Engineer: How does a binder grip a helical surface where oily side chains lie among positively charged lysines? That is the problem at this site on flagellar FliJ protein from Caldicellulosiruptor.

The target sequence is: MKRFRFEQLLKIKRQFEEIKKSELAKQNEILNEYIARKLELEEDVKKVKEDLKSLCLNGFLPQQMKVYFQFLSMLKKRIDIQNQLIYYQQIRVEEKKKEVIESMIEKKKFEKLKERYLINLMNEIKQLENKELDRIVSYKIYKGIGDRGGRD

The starting minibinder, 71 residues long, is: SARLLRQLKQVGEYLIQLASVKGIDPQYIRRGRRELERQFRAVERAGADPRLVRDTRRDIRRVRRELRRYQ

Here is the predicted structure of the unmutated complex.
Amino acid sequence: MKRFRFEQLLKIKRQFEEIKKSELAKQNEILNEYIARKLELEEDVKKVKEDLKSLCLNGFLPQQMKVYFQFLSMLKKRIDIQNQLIYYQQIRVEEKKKEVIESMIEKKKFEKLKERYLINLMNEIKQLENKELDRIVSYKIYKGIGDRGGRD
Amino acid sequence: SARLLRQLKQVGEYLIQLASVKGIDPQYIRRGRRELERQFRAVERAGADPRLVRDTRRDIRRVRRELRRYQ
Repeated sequence: MKRFRFEQLLKIKRQFEEIKKSELAKQNEILNEYIARKLELEEDVKKVKEDLKSLCLNGFLPQQMKVYFQFLSMLKKRIDIQNQLIYYQQIRVEEKKKEVIESMIEKKKFEKLKERYLINLMNEIKQLENKELDRIVSYKIYKGIGDRGGRD
Repeated sequence: SARLLRQLKQVGEYLIQLASVKGIDPQYIRRGRRELERQFRAVERAGADPRLVRDTRRDIRRVRRELRRYQ
């Protein structure tokens, strides 16, 4: 049984592609977690703004204003940090996308090699079949000539 | 007291910051300013240090001018 010489390499390239797709999925999960955290912080900002609005309408103690503004300032700083995390994680996701594409291209190169190998093997089998047929026909002609010539 | 006057000056700064926030209805800022001024008048009536009262009044007038940009 003939074996495609690059079958082991094709299996390795398929495994490498799967690893790269898994790495991309992991990086997307991290990105989604960062985005979800940012949305939570933005919701907290909205709640703080509503509380500040209520204090303006209903009256406030100065210490209440201080506490809410200190909290708002902290939330804004955390959102700035979260934006930086999202930005760098988006770059990391794009890098992993490129790695997936590269692994797909490498895998396809070996798929094409296998395809050519199978075509060449099929052609070799057809040539061997034709050569055997020619040999059978030639033997029948020789045997017929020998019988006719063996007379005279 | 001096502590209350410092706190009221800080509230004035907070109102300016809040007024600059996109989407805040100026009506809320105006009400906050009026409450700040009401509290200042109460501290003034309670006999706070005249020098600190004068300084705080000047600051509240500045805050009112700044807040007009957002009306």

Analyst: Every structure and binding outcome here is a computational prediction, not a measurement. Two binder helices face the site, and each round mutates the current lead, initially the starting design.

Engineer: Would you expect leucine 18 to arginine, in helix 1, to help engagement?

Analyst: No, it should hinder it severely. Leu18 rests against target Leu52, whereas the variant has no reliable docked position. Burying a charge on this oily patch is probably costly.

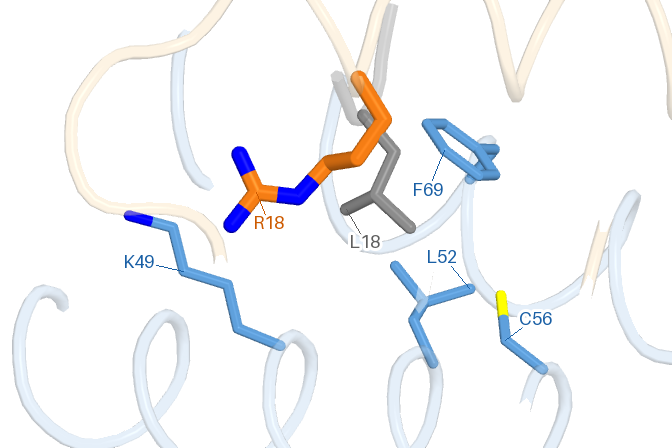
Leucine 18 to arginine, overlaid on the earlier pose near target Leu52 and Phe69, with the old side chain gray, the new orange and target residues blue. These views use one predicted model apiece and draw its polar contacts as dashes; a bond that most other predictions lack is treated as absent in the text.

Engineer: Is binding preserved, improved or reduced following leucine 36 to lysine, in helix 2?

Analyst: Reduced, by prediction. Leu36 only grazes target Phe60, yet with lysine the placement becomes uncertain. That faint contact explains little; perhaps the leucine supports the binder's own fold.

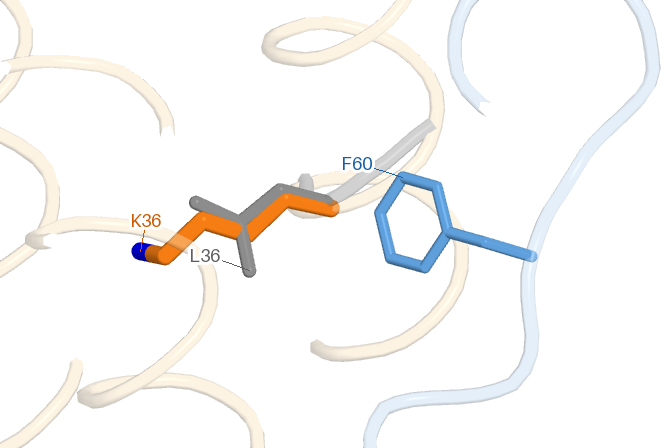
Leucine 36 to lysine, overlaid on the earlier pose beside target Phe60.

Engineer: Would arginine 31 to phenylalanine, in helix 2, make the binder better?

Analyst: Probably not; it looks far worse. Arg31 lies against target Leu57, and no convincing complex emerges with phenylalanine. A rigid ring may not fit where a flexible chain does.

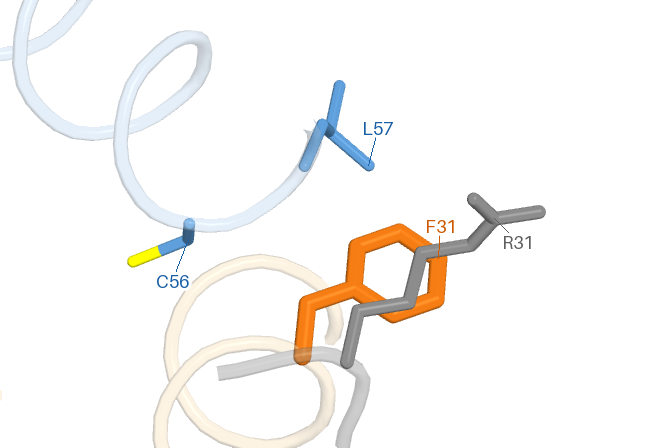
Arginine 31 to phenylalanine, with target Cys56 and Leu57.

Engineer: Is valine 11 to phenylalanine, in helix 1, something I'd regret ordering?

Analyst: Probably; predicted binding gets much worse. Val11 nestles among target Phe60, Pro62 and Met65, while the variant cannot be placed with confidence. The ring is likely too large for that space.

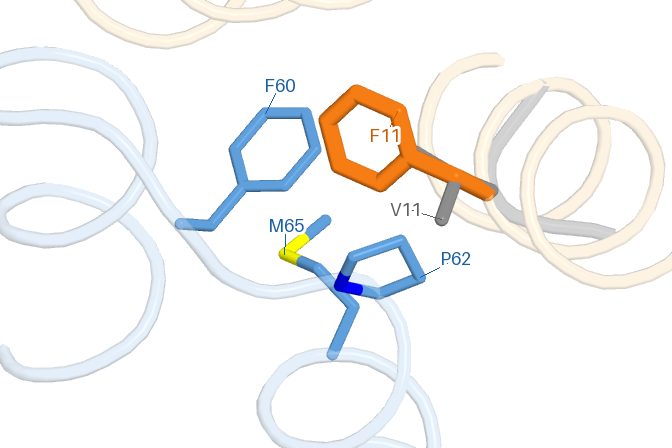
Valine 11 to phenylalanine, overlaid on the earlier pose with target Phe60, Pro62 and Met65.

Engineer: Is it true that aspartate 25 to glutamate, in the loop, would leave binding unaffected?

Analyst: No, predicted binding rises sharply. Asp25 has no consistent partner, but Glu25 forms a salt bridge with target Lys53, which also gains a hydrogen bond to the backbone of binder Gly23. The extra methylene probably brings the charge within reach. This becomes the current lead.

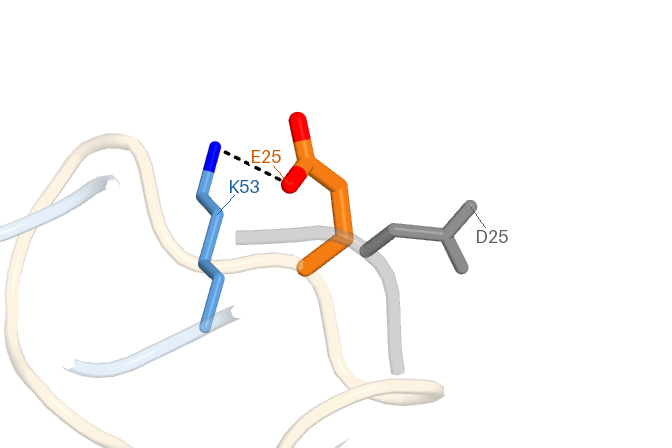
Aspartate 25 to glutamate, with target Lys53.

Engineer: After tyrosine 28 to arginine, in helix 2, how well does it bind?

Analyst: Far less well, according to the prediction. Tyr28 leans on target Lys53 and Leu57; arginine leaves no trustworthy pose. It removes the ring and may also repel that lysine.

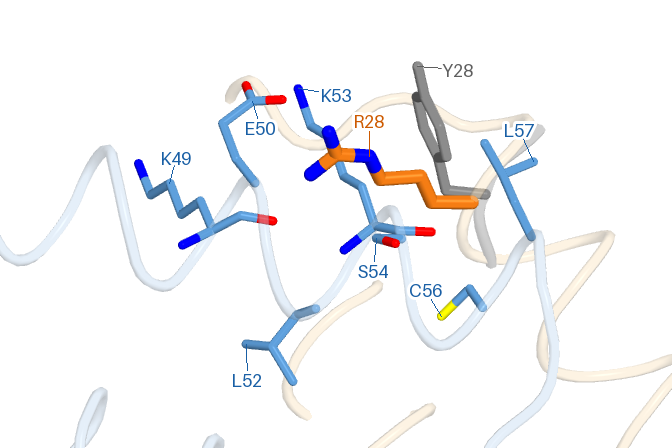
Tyrosine 28 to arginine, overlaid on the earlier pose near target Lys53, Cys56 and Leu57.

Engineer: Would you expect tyrosine 14 to glutamate, in helix 1, to help?

Analyst: No, it should hinder engagement. Tyr14 covers target Met65, Lys66 and Phe69. With glutamate the binder docks differently, touching target Ile81 and forming a salt bridge with target Arg78. That pairing apparently cannot replace the aromatic packing.

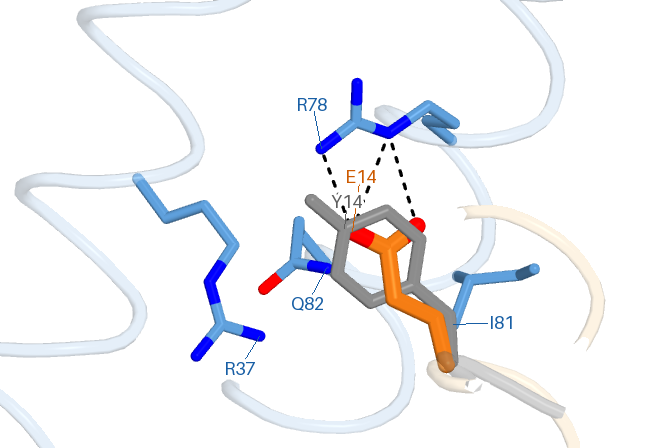
Tyrosine 14 to glutamate, with the old binder overlaid on the new pose near target Arg78 and Ile81.

Engineer: Does valine 21 to isoleucine, late in helix 1, preserve, improve or reduce binding?

Analyst: Predicted binding is preserved. Either residue touches target Lys49, and although binder Ile24 gains contact with target Lys53, there is no clear benefit. The current lead keeps valine.

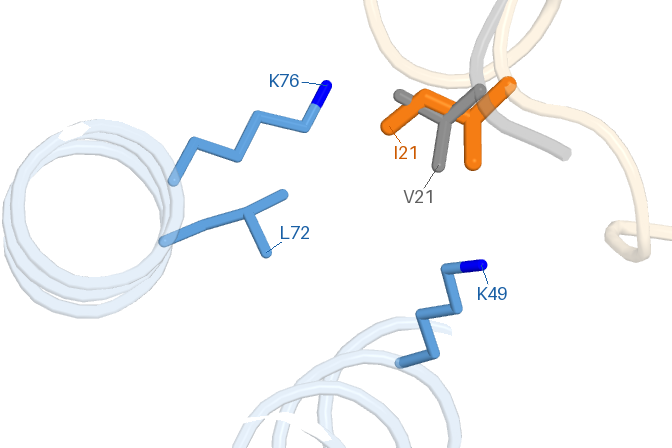
Valine 21 to isoleucine, with target Lys49, Leu72 and Lys76.

Engineer: Would glutamine 7 to glutamate, in helix 1, make a better binder?

Analyst: Probably not; it looks much worse. Gln7 sits against target Pro62. In the variant the binder shifts, leaving Glu7 against target Ile81 and near the negative target Asp80. Repulsion could hurt there, though it doesn't explain the shift itself.

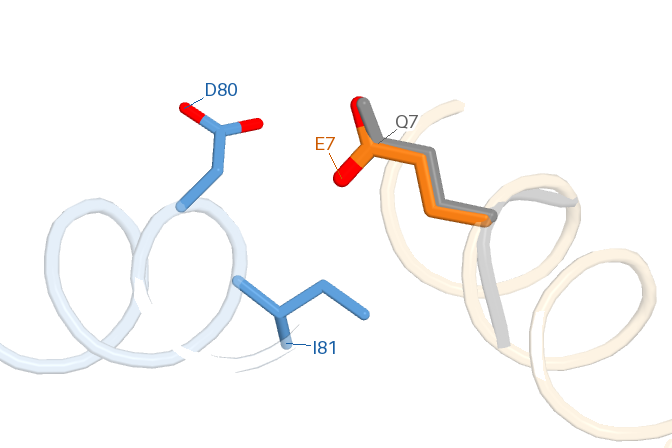
Glutamine 7 to glutamate, with the old binder overlaid on the new pose near target Asp80 and Ile81.

Engineer: Would I regret ordering glutamate 35 to proline, in helix 2?

Analyst: Probably; computed binding falls steeply. Glu35 meets target Gly59 and Phe60, while proline holds no lasting contact. Binder Gln39 loses its hydrogen bond to the target Phe60 backbone, and binder Val11 loses target Met65. New contacts, from binder Gln10 and Tyr14 to target Pro62 and binder Leu15 to target Phe60, don't compensate. Proline probably distorts the helix.

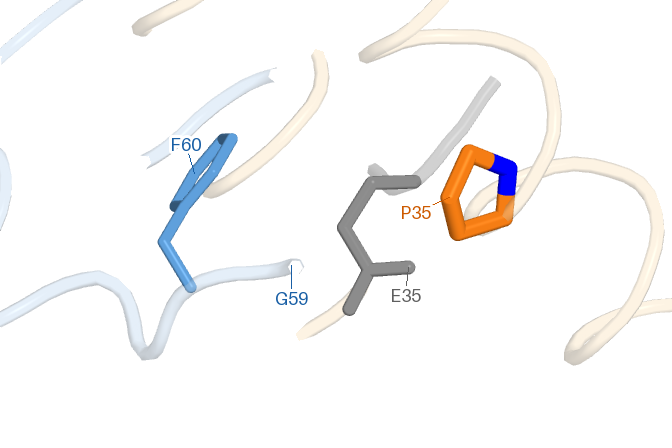
Glutamate 35 to proline, with target Gly59 and Phe60.

Engineer: Is it true that glutamine 17 to methionine, in helix 1, leaves binding unaffected?

Analyst: Yes, essentially unaffected in the prediction. Both lie against target Phe69, suggesting that a similarly long chain serves whether polar or oily. Glutamine stays.

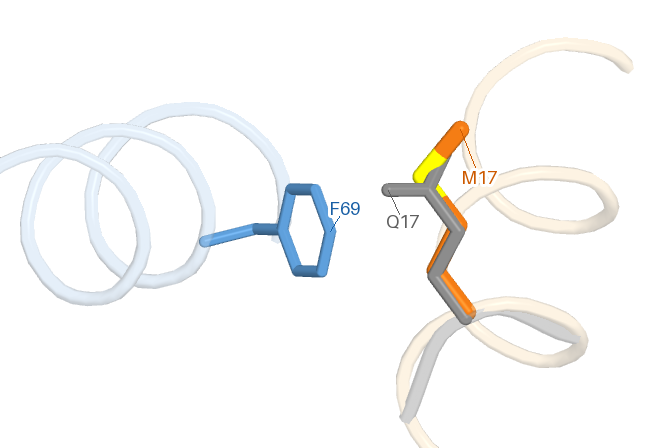
Glutamine 17 to methionine, with target Phe69.

Engineer: After glutamate 25 to valine, back in the loop, how well does it bind?

Analyst: It is expected to bind far less well. The salt bridge to target Lys53 disappears, and the binder sits differently, with Val25 just brushing target Tyr68. Alongside the aspartate result, this suggests the position needs both charge and reach.

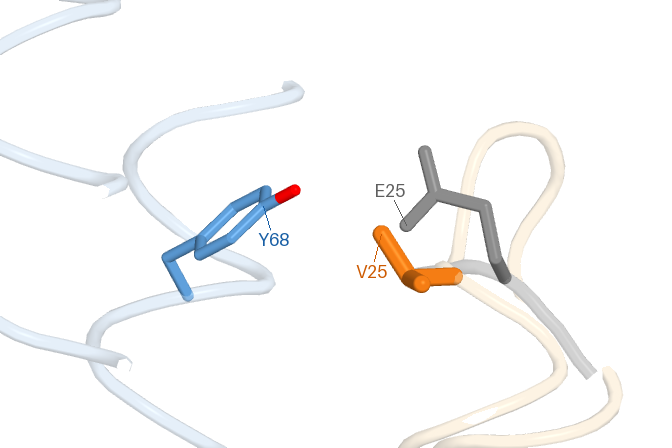
Glutamate 25 to valine, with the old binder overlaid on the new pose near target Tyr68.

Engineer: Should tyrosine 14 to phenylalanine help the binder engage?

Analyst: No, modelled engagement seems unaffected. Phenylalanine retains the contacts with target Met65, Lys66 and Phe69. Since glutamate fares worse here, the ring appears to matter and the hydroxyl seems dispensable. The current lead keeps tyrosine.

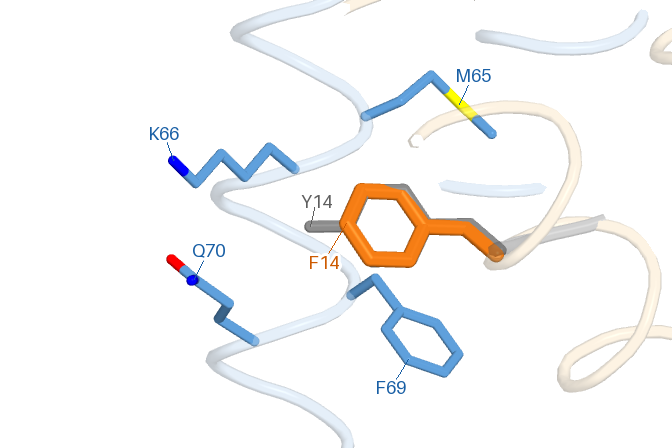
Tyrosine 14 to phenylalanine, with target Met65, Lys66 and Phe69.

Engineer: Is binding preserved, improved or reduced following valine 21 to glutamine?

Analyst: Preserved, as computed. Glutamine still touches target Lys49 and adds a hydrogen bond to target Lys76, while binder Ile24 meets target Lys53. The new bond may merely replace one to water. Valine remains.

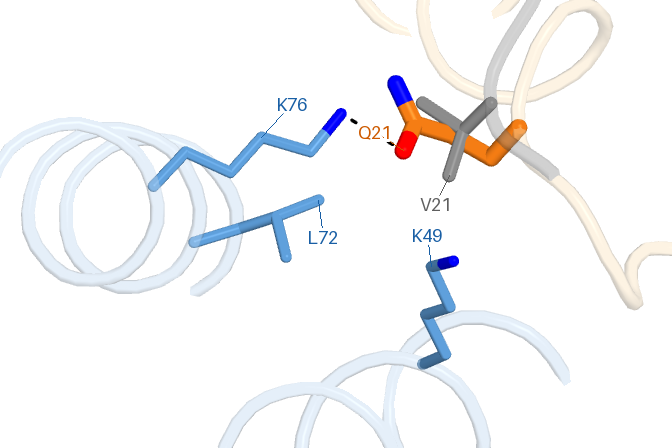
Valine 21 to glutamine, with target Lys49, Leu72 and Lys76.

Engineer: Would glycine 32 to tryptophan, in helix 2, make the binder better?

Analyst: Probably not; it looks far worse. Gly32 lightly meets target Cys56 and Phe60, and tryptophan yields no dependable docking. Its bulk likely holds the surfaces apart.

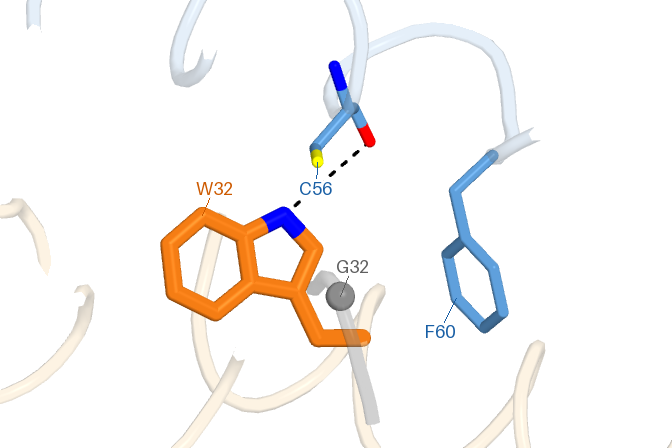
Glycine 32 to tryptophan, with target Cys56 and Phe60.

Engineer: Is lysine 22 to phenylalanine, at the end of helix 1, an order I'd regret?

Analyst: No, it improves predicted binding. The backbone hydrogen bond to target Lys49 persists, and the ring adds packing against target Phe69, Leu72 and Lys76. Binder Val21 moves from target Lys49 to Lys76, and target Lys53 gains contact with binder Ile24 but loses its bond to binder Gly23. Covering oily surface probably helps, as may removing a positive charge near lysines. This becomes the current lead, retaining Glu25.

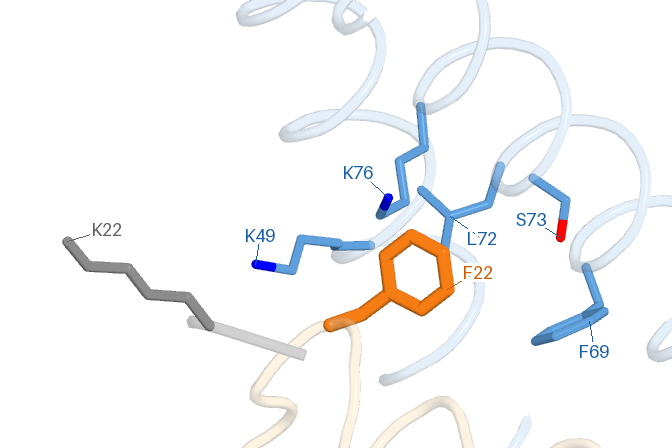
Lysine 22 to phenylalanine, with the old binder overlaid on the new pose near target Lys49, Phe69, Leu72 and Lys76.

Engineer: Is it true that glycine 32 to glutamine would leave binding unaffected?

Analyst: No, predicted binding drops. Where glycine only skims the surface, glutamine presses on target Cys56 and hydrogen bonds to its backbone, but binder Phe22 loses target Phe69. As with tryptophan, added bulk may disturb how the binder sits. Glycine stays.

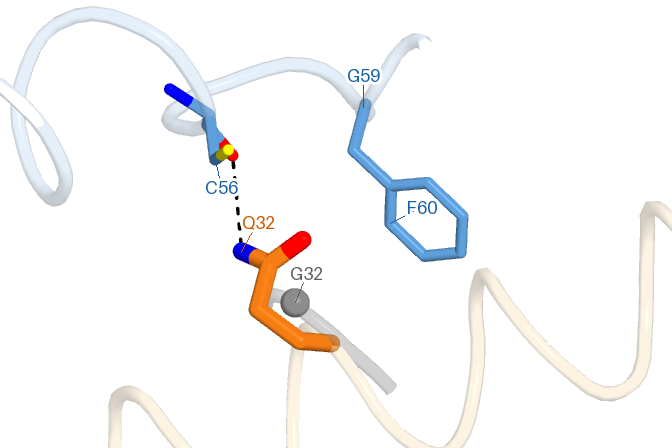
Glycine 32 to glutamine, with target Cys56, Gly59 and Phe60.

Engineer: Which design ranks highest overall?

Analyst: The one carrying aspartate 25 to glutamate and lysine 22 to phenylalanine. It is predicted to bind far better than the start, with a confidently modelled interface.

Its sequence is: SARLLRQLKQVGEYLIQLASVFGIEPQYIRRGRRELERQFRAVERAGADPRLVRDTRRDIRRVRRELRRYQ

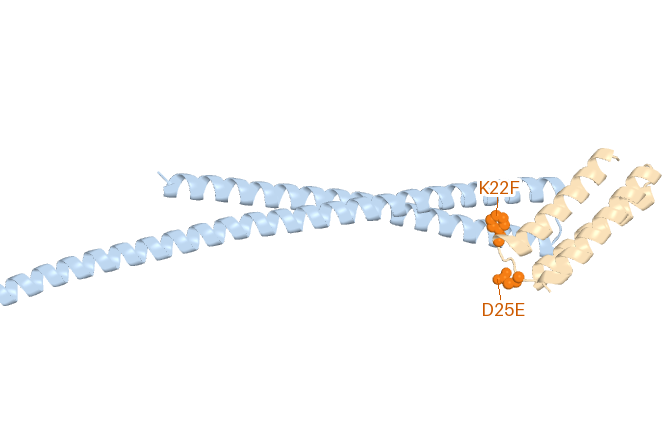
The final complex, with the target pale blue, the binder pale orange and the mutated side chains Phe22 and Glu25 as orange spheres.

Engineer: So what does this target want from a binder?

Analyst: The predictions favor a closely fitted oily center: compact Val11 against target Phe60, Pro62 and Met65, an aromatic ring at 14 over target Met65 and Phe69, Leu18 on target Leu52, and Phe22 reaching target Leu72. Beside that center, they favor an acid at 25 long enough to meet target Lys53. Along helix 2, they retain Tyr28 and Arg31 against target Leu57, and Glu35 and Gln39 at target Phe60.

Binder positions 17 and 21 appear to accept polar or oily residues. The predictions disfavor added bulk at 11 or 32, positive charge at 18, 28 or 36, negative charge at 7 or 14, phenylalanine at 31 and proline at 35.